# Changing a nanobody against archaeal Alba

The target is Alba, a DNA/RNA-binding protein from Archaea: MAEESQVMIGKKPVMNYVVACLTAFNSGAKRVVVKARGRSISRAVDVVELLRRAFLKDLNIEKIEIGTQEMSSPDRPKTNVSTIEISLTKKE

The starting binder is a nanobody (VHH): EVKLVESGGGLVQPGGSLRLSCAASGSISSIVATGWYRQTPGKQRDLVADITFIGIINYGDSVKGRFTISRDNTKNTVYLQMNSLKPEDTAVYYCYGLSYYLRDYWGQGTQVTVSS

A model of the two together, with the target as the first chain:
Amino acid sequence: MAEESQVMIGKKPVMNYVVACLTAFNSGAKRVVVKARGRSISRAVDVVELLRRAFLKDLNIEKIEIGTQEMSSPDRPKTNVSTIEISLTKKE
Amino acid sequence: EVKLVESGGGLVQPGGSLRLSCAASGSISSIVATGWYRQTPGKQRDLVADITFIGIINYGDSVKGRFTISRDNTKNTVYLQMNSLKPEDTAVYYCYGLSYYLRDYWGQGTQVTVSS
């Protein structure tokens, strides 16, 4: 039973990530951190808003952190990408 | 595009029962939650009950234990069984749908009046 669980938003349907967050809370997580980079940031907000509005009416957005991450790969020059981390808790 | 049509409202005495129906049509596969809100003049719409496509149900505190929401997927219809009705339940009841695009859909509303 994890105190905190992390969900990285990628290219899957937004509902997959909503279910992942729900599963984490149902498994006992006290906090779920939704993370996203670049174009996935909008999707991360969609996931959190769907959770708050439809699935977990008592969801609390504890913290929103934005930033920049340096990204590199063997075949590409280093680039900077925007990031977001949205920390979620349930009201007890 | 989603269309929601309510039925079942009316006048009932305190302690009575009514059953509301909300039939959904159109691009309903995008809908993640369907339910009911109610509104009295001069106030915001308040959640009465909703049900998600995976079966999670929420009730407003004032109706918990008296109202029951259910869904018939073969008819794309959501029902609200309202028992033990009180005068304070008098309101316009709106069917509501939320899509995974975060788009709101509202029915036209049906009046429920609880009066002796």

The site on Alba is mostly helical. It combines nonpolar residues, including Met15, Leu50, Ala54 and Phe55, with the charged Asp46, Glu49 and Arg53, while a loop supplies Lys57. All structures and binding outcomes here are computed predictions, untested by experiment.

Residues are numbered sequentially along each chain, with no antibody numbering scheme. Every change is in the nanobody's binding loops, CDR1 to CDR3. Each mutant is built from and compared with the current lead, the best design up to that point.

## Tyrosines in place of Asp50 and Ile56

What happens with tyrosines in place of both Asp50 and Ile56 in CDR2? Predicted binding is weaker, and the starting design remains the current lead. Asp50 forms a salt bridge with target Lys57, while Ile56 only grazes target Leu22 and Phe55. The mutant cannot be placed reliably on Alba. Losing the charge pair is a plausible cause, but the two changes cannot be judged separately.

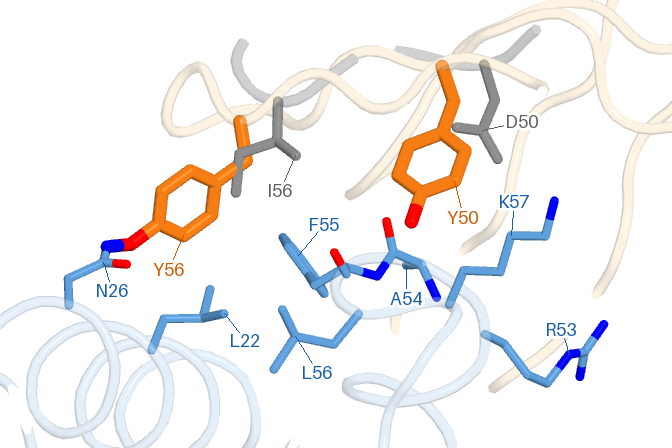
Tyrosines in place of Asp50 and Ile56, with old side chains gray, new ones orange and target residues, including Leu22, Phe55 and Lys57, blue. Each close-up shows one of several predicted models, with close polar atoms joined by dashes; some don't hold up in repeat predictions, and the text doesn't count them.

## Leucine in place of Ala33

What does leucine in place of Ala33 do in CDR1? It makes predicted binding far stronger, and this mutant becomes the current lead. Alanine scarcely reaches target Ala54, whereas leucine rests against it. The longer nonpolar side chain probably fills space that a lone methyl group leaves empty.

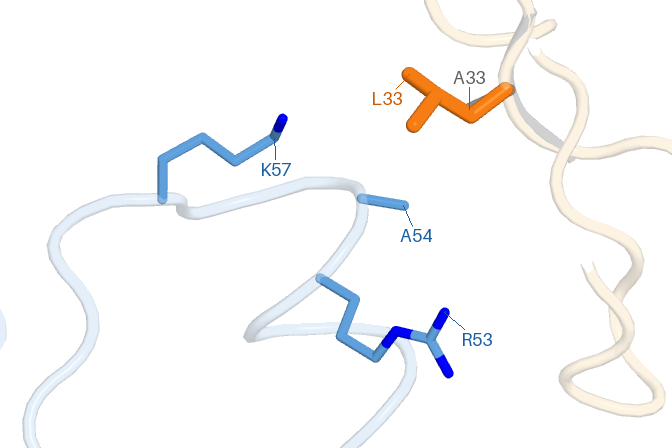
Leucine in place of Ala33, with target Arg53, Ala54 and Lys57.

## Tryptophan in place of Asp50

How does CDR2 respond to tryptophan in place of Asp50? Predicted binding is far weaker, so aspartate stays. The salt bridge to target Lys57 needs a negative charge, which tryptophan lacks, and the large ring may also be hard to fit. No dependable bound structure emerges to distinguish these explanations.

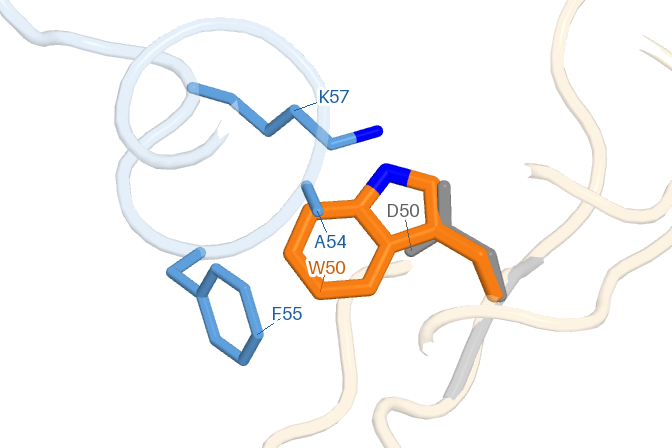
Tryptophan in place of Asp50, laid onto the earlier design's pose, with target Ala54, Phe55 and Lys57.

## Phenylalanine in place of Leu102

In CDR3, what follows from phenylalanine in place of Leu102? Much weaker binding is predicted, and leucine is kept. Both side chains lie against target Asp46, Glu49 and Leu50, but in the mutant the binder's Tyr96 loses its hydrogen bond to target Arg53. The rigid ring may shift the surrounding interface even while keeping its own partners.

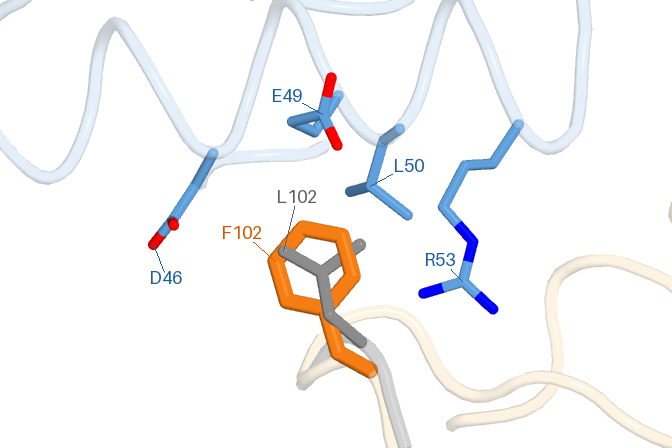
Phenylalanine in place of Leu102, with target Asp46, Glu49, Leu50 and Arg53.

## Tryptophan in place of Leu98

And tryptophan in place of Leu98, in the same loop? Predicted binding weakens sharply, and the change is dropped. Leu98 leans on target Arg53, whose side chain offers a hydrocarbon stretch as well as a charge. The mutant's position on Alba is uncertain, but a double ring may be too bulky where the binder's Tyr96 and Asp104 also meet that arginine.

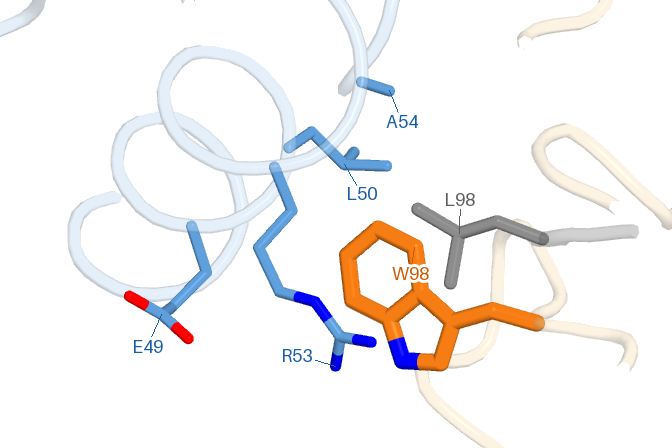
Tryptophan in place of Leu98, with target Glu49, Leu50, Arg53 and Ala54.

## Tryptophan in place of Asn58

What about tryptophan in place of Asn58 in CDR2? Predicted binding is about the same, so the current lead keeps asparagine. Either residue sits against target Lys57. There seems to be room for the ring, with no clear benefit from its extra surface.

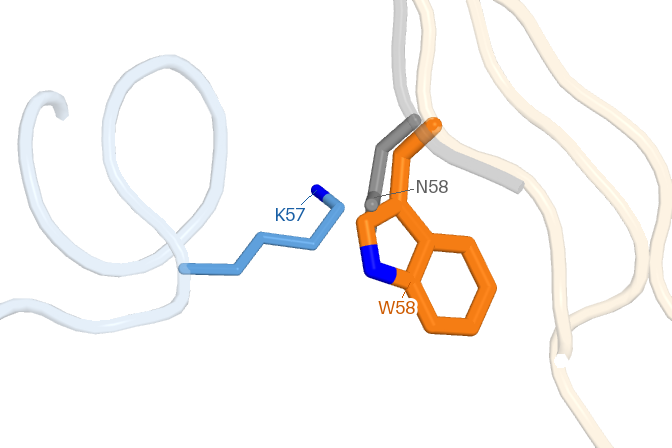
Tryptophan in place of Asn58, with target Lys57.

## Proline in place of Val32

How does a mutant with proline in place of Val32 in CDR1 fare? Its predicted binding is far weaker, and valine stays. In the current lead, valine contacts target Phe55, and proline keeps that contact while adding target Leu50. Elsewhere, however, binder Tyr96 loses its hydrogen bond to target Arg53, and binder Leu102 loses contact with target Asp46. Proline restricts the backbone and may alter how the loops sit, so a local gain can come with losses farther away.

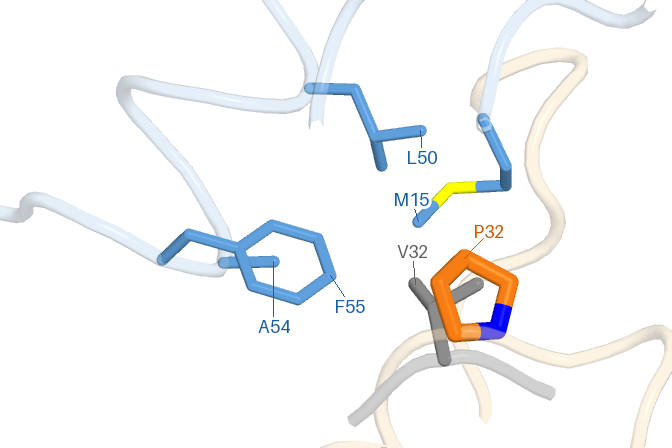
Proline in place of Val32, with target Met15, Leu50, Ala54 and Phe55.

## Glycine in place of Asp104

What is the effect of glycine in place of Asp104 in CDR3? Binding is predicted to be much weaker, leaving the current lead as it is. Aspartate makes a salt bridge with target Arg53, and the mutant has no trustworthy bound arrangement. Glycine removes the charge and loosens the backbone, either of which could contribute.

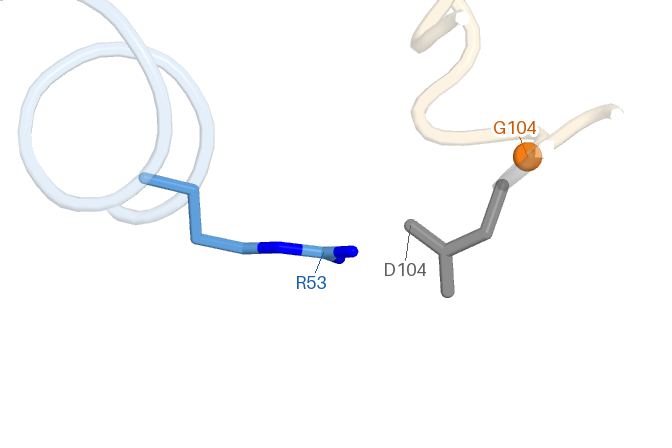
Glycine in place of Asp104, with target Arg53.

## Alanine in place of Asp50

Back in CDR2, what does alanine in place of Asp50 bring? Predicted binding is far weaker, and aspartate is retained. Alanine cannot form the salt bridge to target Lys57, and the modelled complex is unreliable. Since a small neutral residue fares poorly just as large ones do, the missing charge is a better shared explanation than crowding.

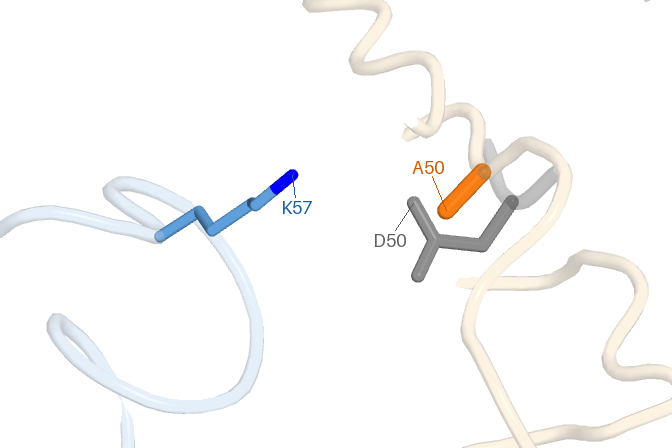
Alanine in place of Asp50, with target Lys57.

## Serine in place of Leu98

How does serine in place of Leu98 in CDR3 compare? It gives much weaker predicted binding and is set aside. Small, polar serine offers little to replace leucine's contact with target Arg53, and no clear placement is found for the mutant. Taken with the tryptophan result, this suggests a need for a nonpolar side chain of moderate size.

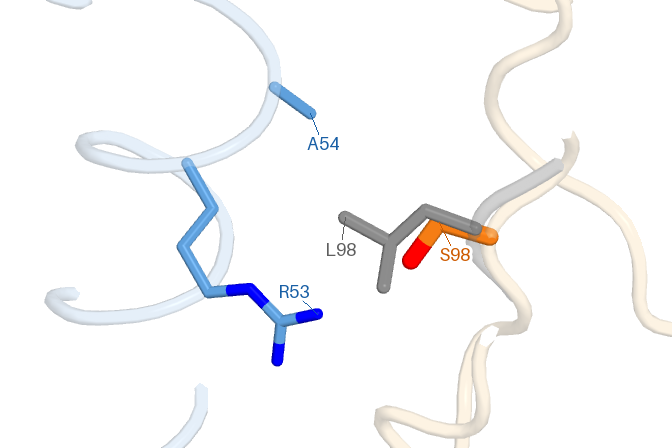
Serine in place of Leu98, with target Arg53 and Ala54.

## Asparagine in place of Ile54, glutamate in place of Asp104

What if CDR2 takes asparagine in place of Ile54 while CDR3 takes glutamate in place of Asp104? Predicted binding is far weaker, and neither change is kept. Ile54 lies against target Phe55, which asparagine only brushes. Glutamate preserves the salt bridge to target Arg53. Reduced nonpolar contact is the more visible explanation, although glutamate's extra length could also carry a cost.

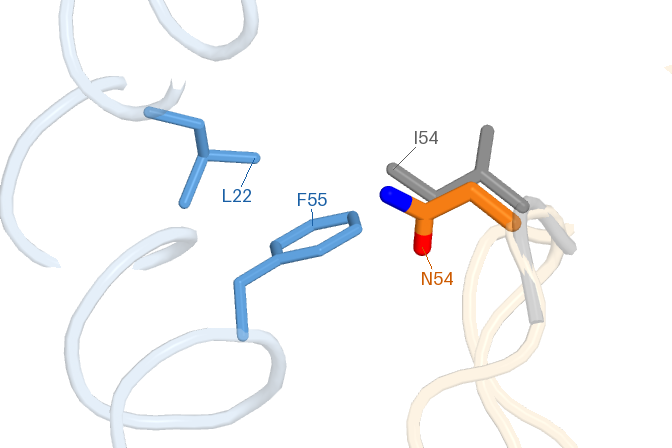
Asparagine in place of Ile54, with target Leu22 and Phe55.

## Valines in place of Leu33 and Leu102

What comes of valines in place of Leu33 in CDR1 and Leu102 in CDR3? The pair greatly weakens predicted binding, so both leucines stay. Leu33 meets target Ala54, and Leu102 spans target Asp46, Glu49 and Leu50. The mutant's contacts are too uncertain to read. Shorter side chains may fail to reach those surfaces, though the loss cannot be assigned to either change alone.

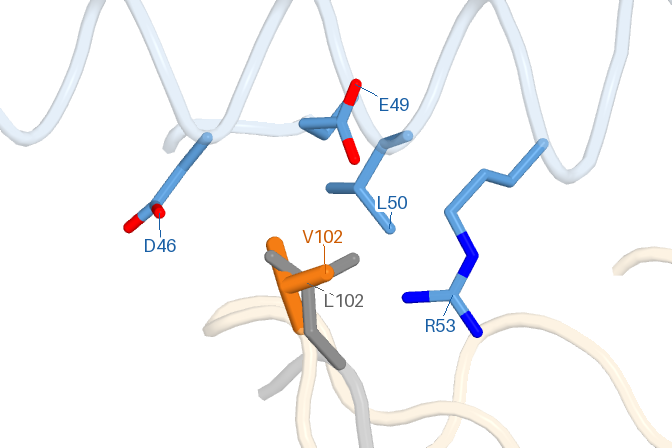
Valine in place of Leu102, with target Asp46, Glu49, Leu50 and Arg53.

## Isoleucine in place of Phe53

What happens in CDR2 with isoleucine in place of Phe53? Predicted binding is stronger, making this mutant the current lead. Phenylalanine contacts target Met15 and Phe55, whereas isoleucine only skims Met15. The binder's Tyr100 also loses its contact with that methionine. These reduced contacts do not explain the improvement.

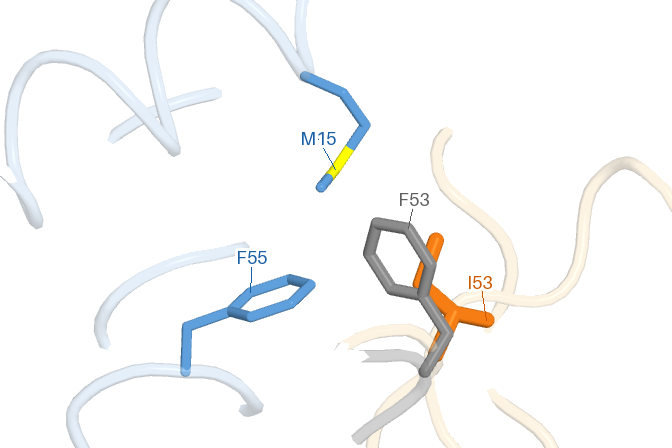
Isoleucine in place of Phe53, with target Met15 and Phe55.

## Threonine in place of Ser30

How does threonine in place of Ser30 in CDR1 turn out? Predicted binding is essentially unchanged, and serine remains. Neither residue makes lasting contact with Alba, which probably explains why an added methyl group matters so little.

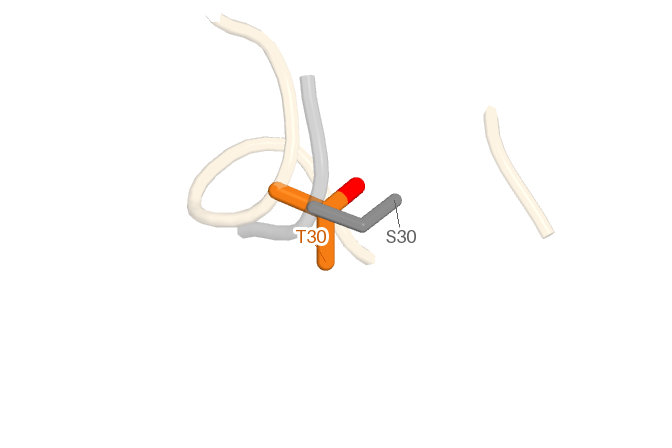
Threonine in place of Ser30, with no target residue close enough to be drawn.

## Leucines in place of Ile54 and Tyr100

What do leucines in place of Ile54 in CDR2 and Tyr100 in CDR3 do together? Stronger binding is predicted, and both changes pass into the current lead. Where Ile54 contacts target Phe55, Leu54 reaches target Met15 as well, and the neighbouring binder residue Ile53 now settles against Phe55. Tyr100, which rests on target Val14 before the change, gives way to a leucine that lightly touches target Leu50. Better coverage of Alba's Met15 and Phe55 patch may explain the gain, but neither change is tested alone.

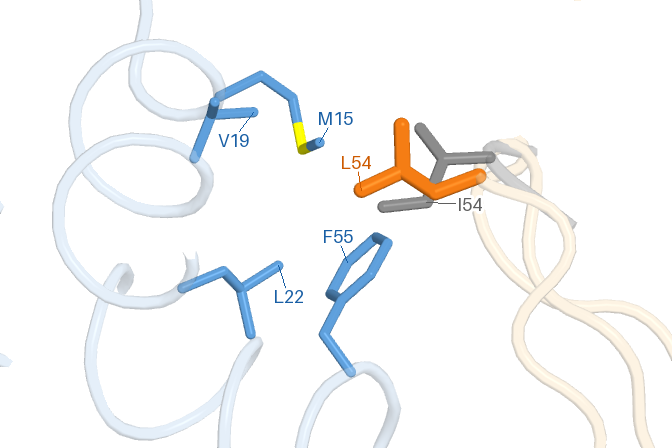
Leucine in place of Ile54, with target Met15, Val19, Leu22 and Phe55.

## Phenylalanine in place of Ile53

With Leu54 now beside it in CDR2, how does phenylalanine in place of Ile53 fare? Predicted binding is weaker, so isoleucine stays. Isoleucine contacts target Phe55, while the restored ring contacts both target Met15 and Phe55. Isoleucine is thus favored in two backgrounds, for a reason the contacts do not reveal.

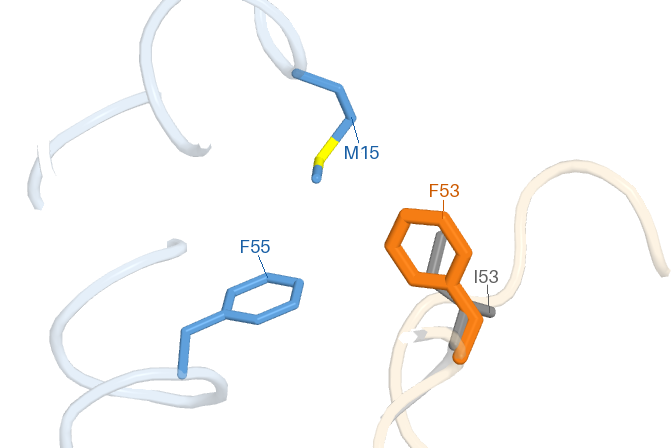
Phenylalanine in place of Ile53, with target Met15 and Phe55.

## Valine in place of Thr52

What results from valine in place of Thr52 in CDR2? Predicted binding becomes far weaker, and threonine is kept. Both residues sit against target Ala54 and Phe55, so the contacts offer no explanation. Valine has a methyl group where threonine has a hydroxyl, which might help hold the loop's shape.

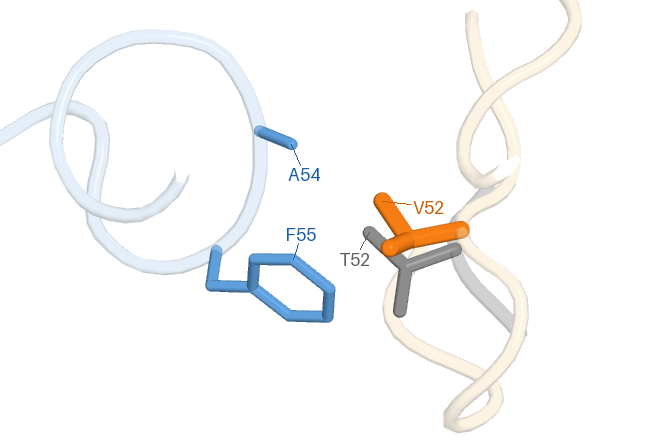
Valine in place of Thr52, with target Ala54 and Phe55.

## The resulting nanobody

The best design overall is: EVKLVESGGGLVQPGGSLRLSCAASGSISSIVLTGWYRQTPGKQRDLVADITILGIINYGDSVKGRFTISRDNTKNTVYLQMNSLKPEDTAVYYCYGLSLYLRDYWGQGTQVTVSS

It carries leucine in place of Ala33, isoleucine in place of Phe53, and leucines in place of Ile54 and Tyr100. Its predicted binding is far stronger than that of the starting design, and its interface is modelled with confidence.

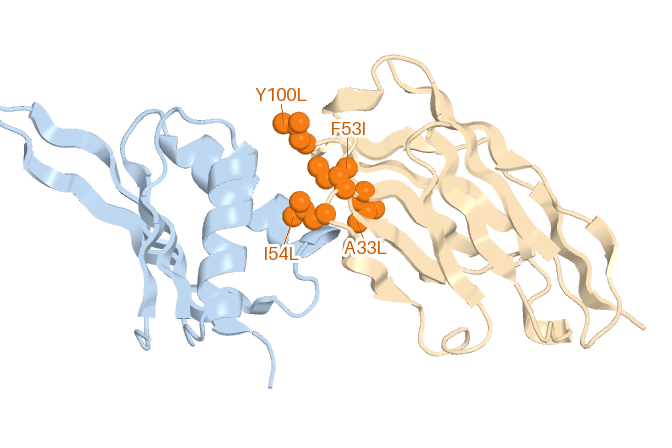
The whole final complex, with Alba pale blue, the nanobody pale orange and the side chains that differ from the start as orange spheres.

## What does Alba want from a binder?

The predictions favor acidic partners for two of Alba's positive charges: binder Asp50 for target Lys57, and binder Asp104 for target Arg53. That arginine also has a hydrogen bond with binder Tyr96, which is missing in two mutants with far weaker predicted binding.

Around these polar contacts, they favor medium-sized aliphatic side chains. The binder's Leu33 meets target Ala54, its Leu98 lies against target Arg53, and its Leu102 covers target Asp46, Glu49 and Leu50. Binder Val32, Thr52, Ile53, Leu54 and Ile56 gather around target Phe55, with Leu54 extending to target Met15. Within that cluster, position 52 favors polar threonine over valine.

In the binder, the predictions argue against removing either acidic charge, putting aromatic rings at 53, 98 or 102, placing serine at 98 or proline at 32, and shortening Leu33 and Leu102 together. The changes tried at 30 and 58 make little difference. Touching more target residues is no guarantee of stronger predicted binding, so each change is best judged by its effect on the whole interface.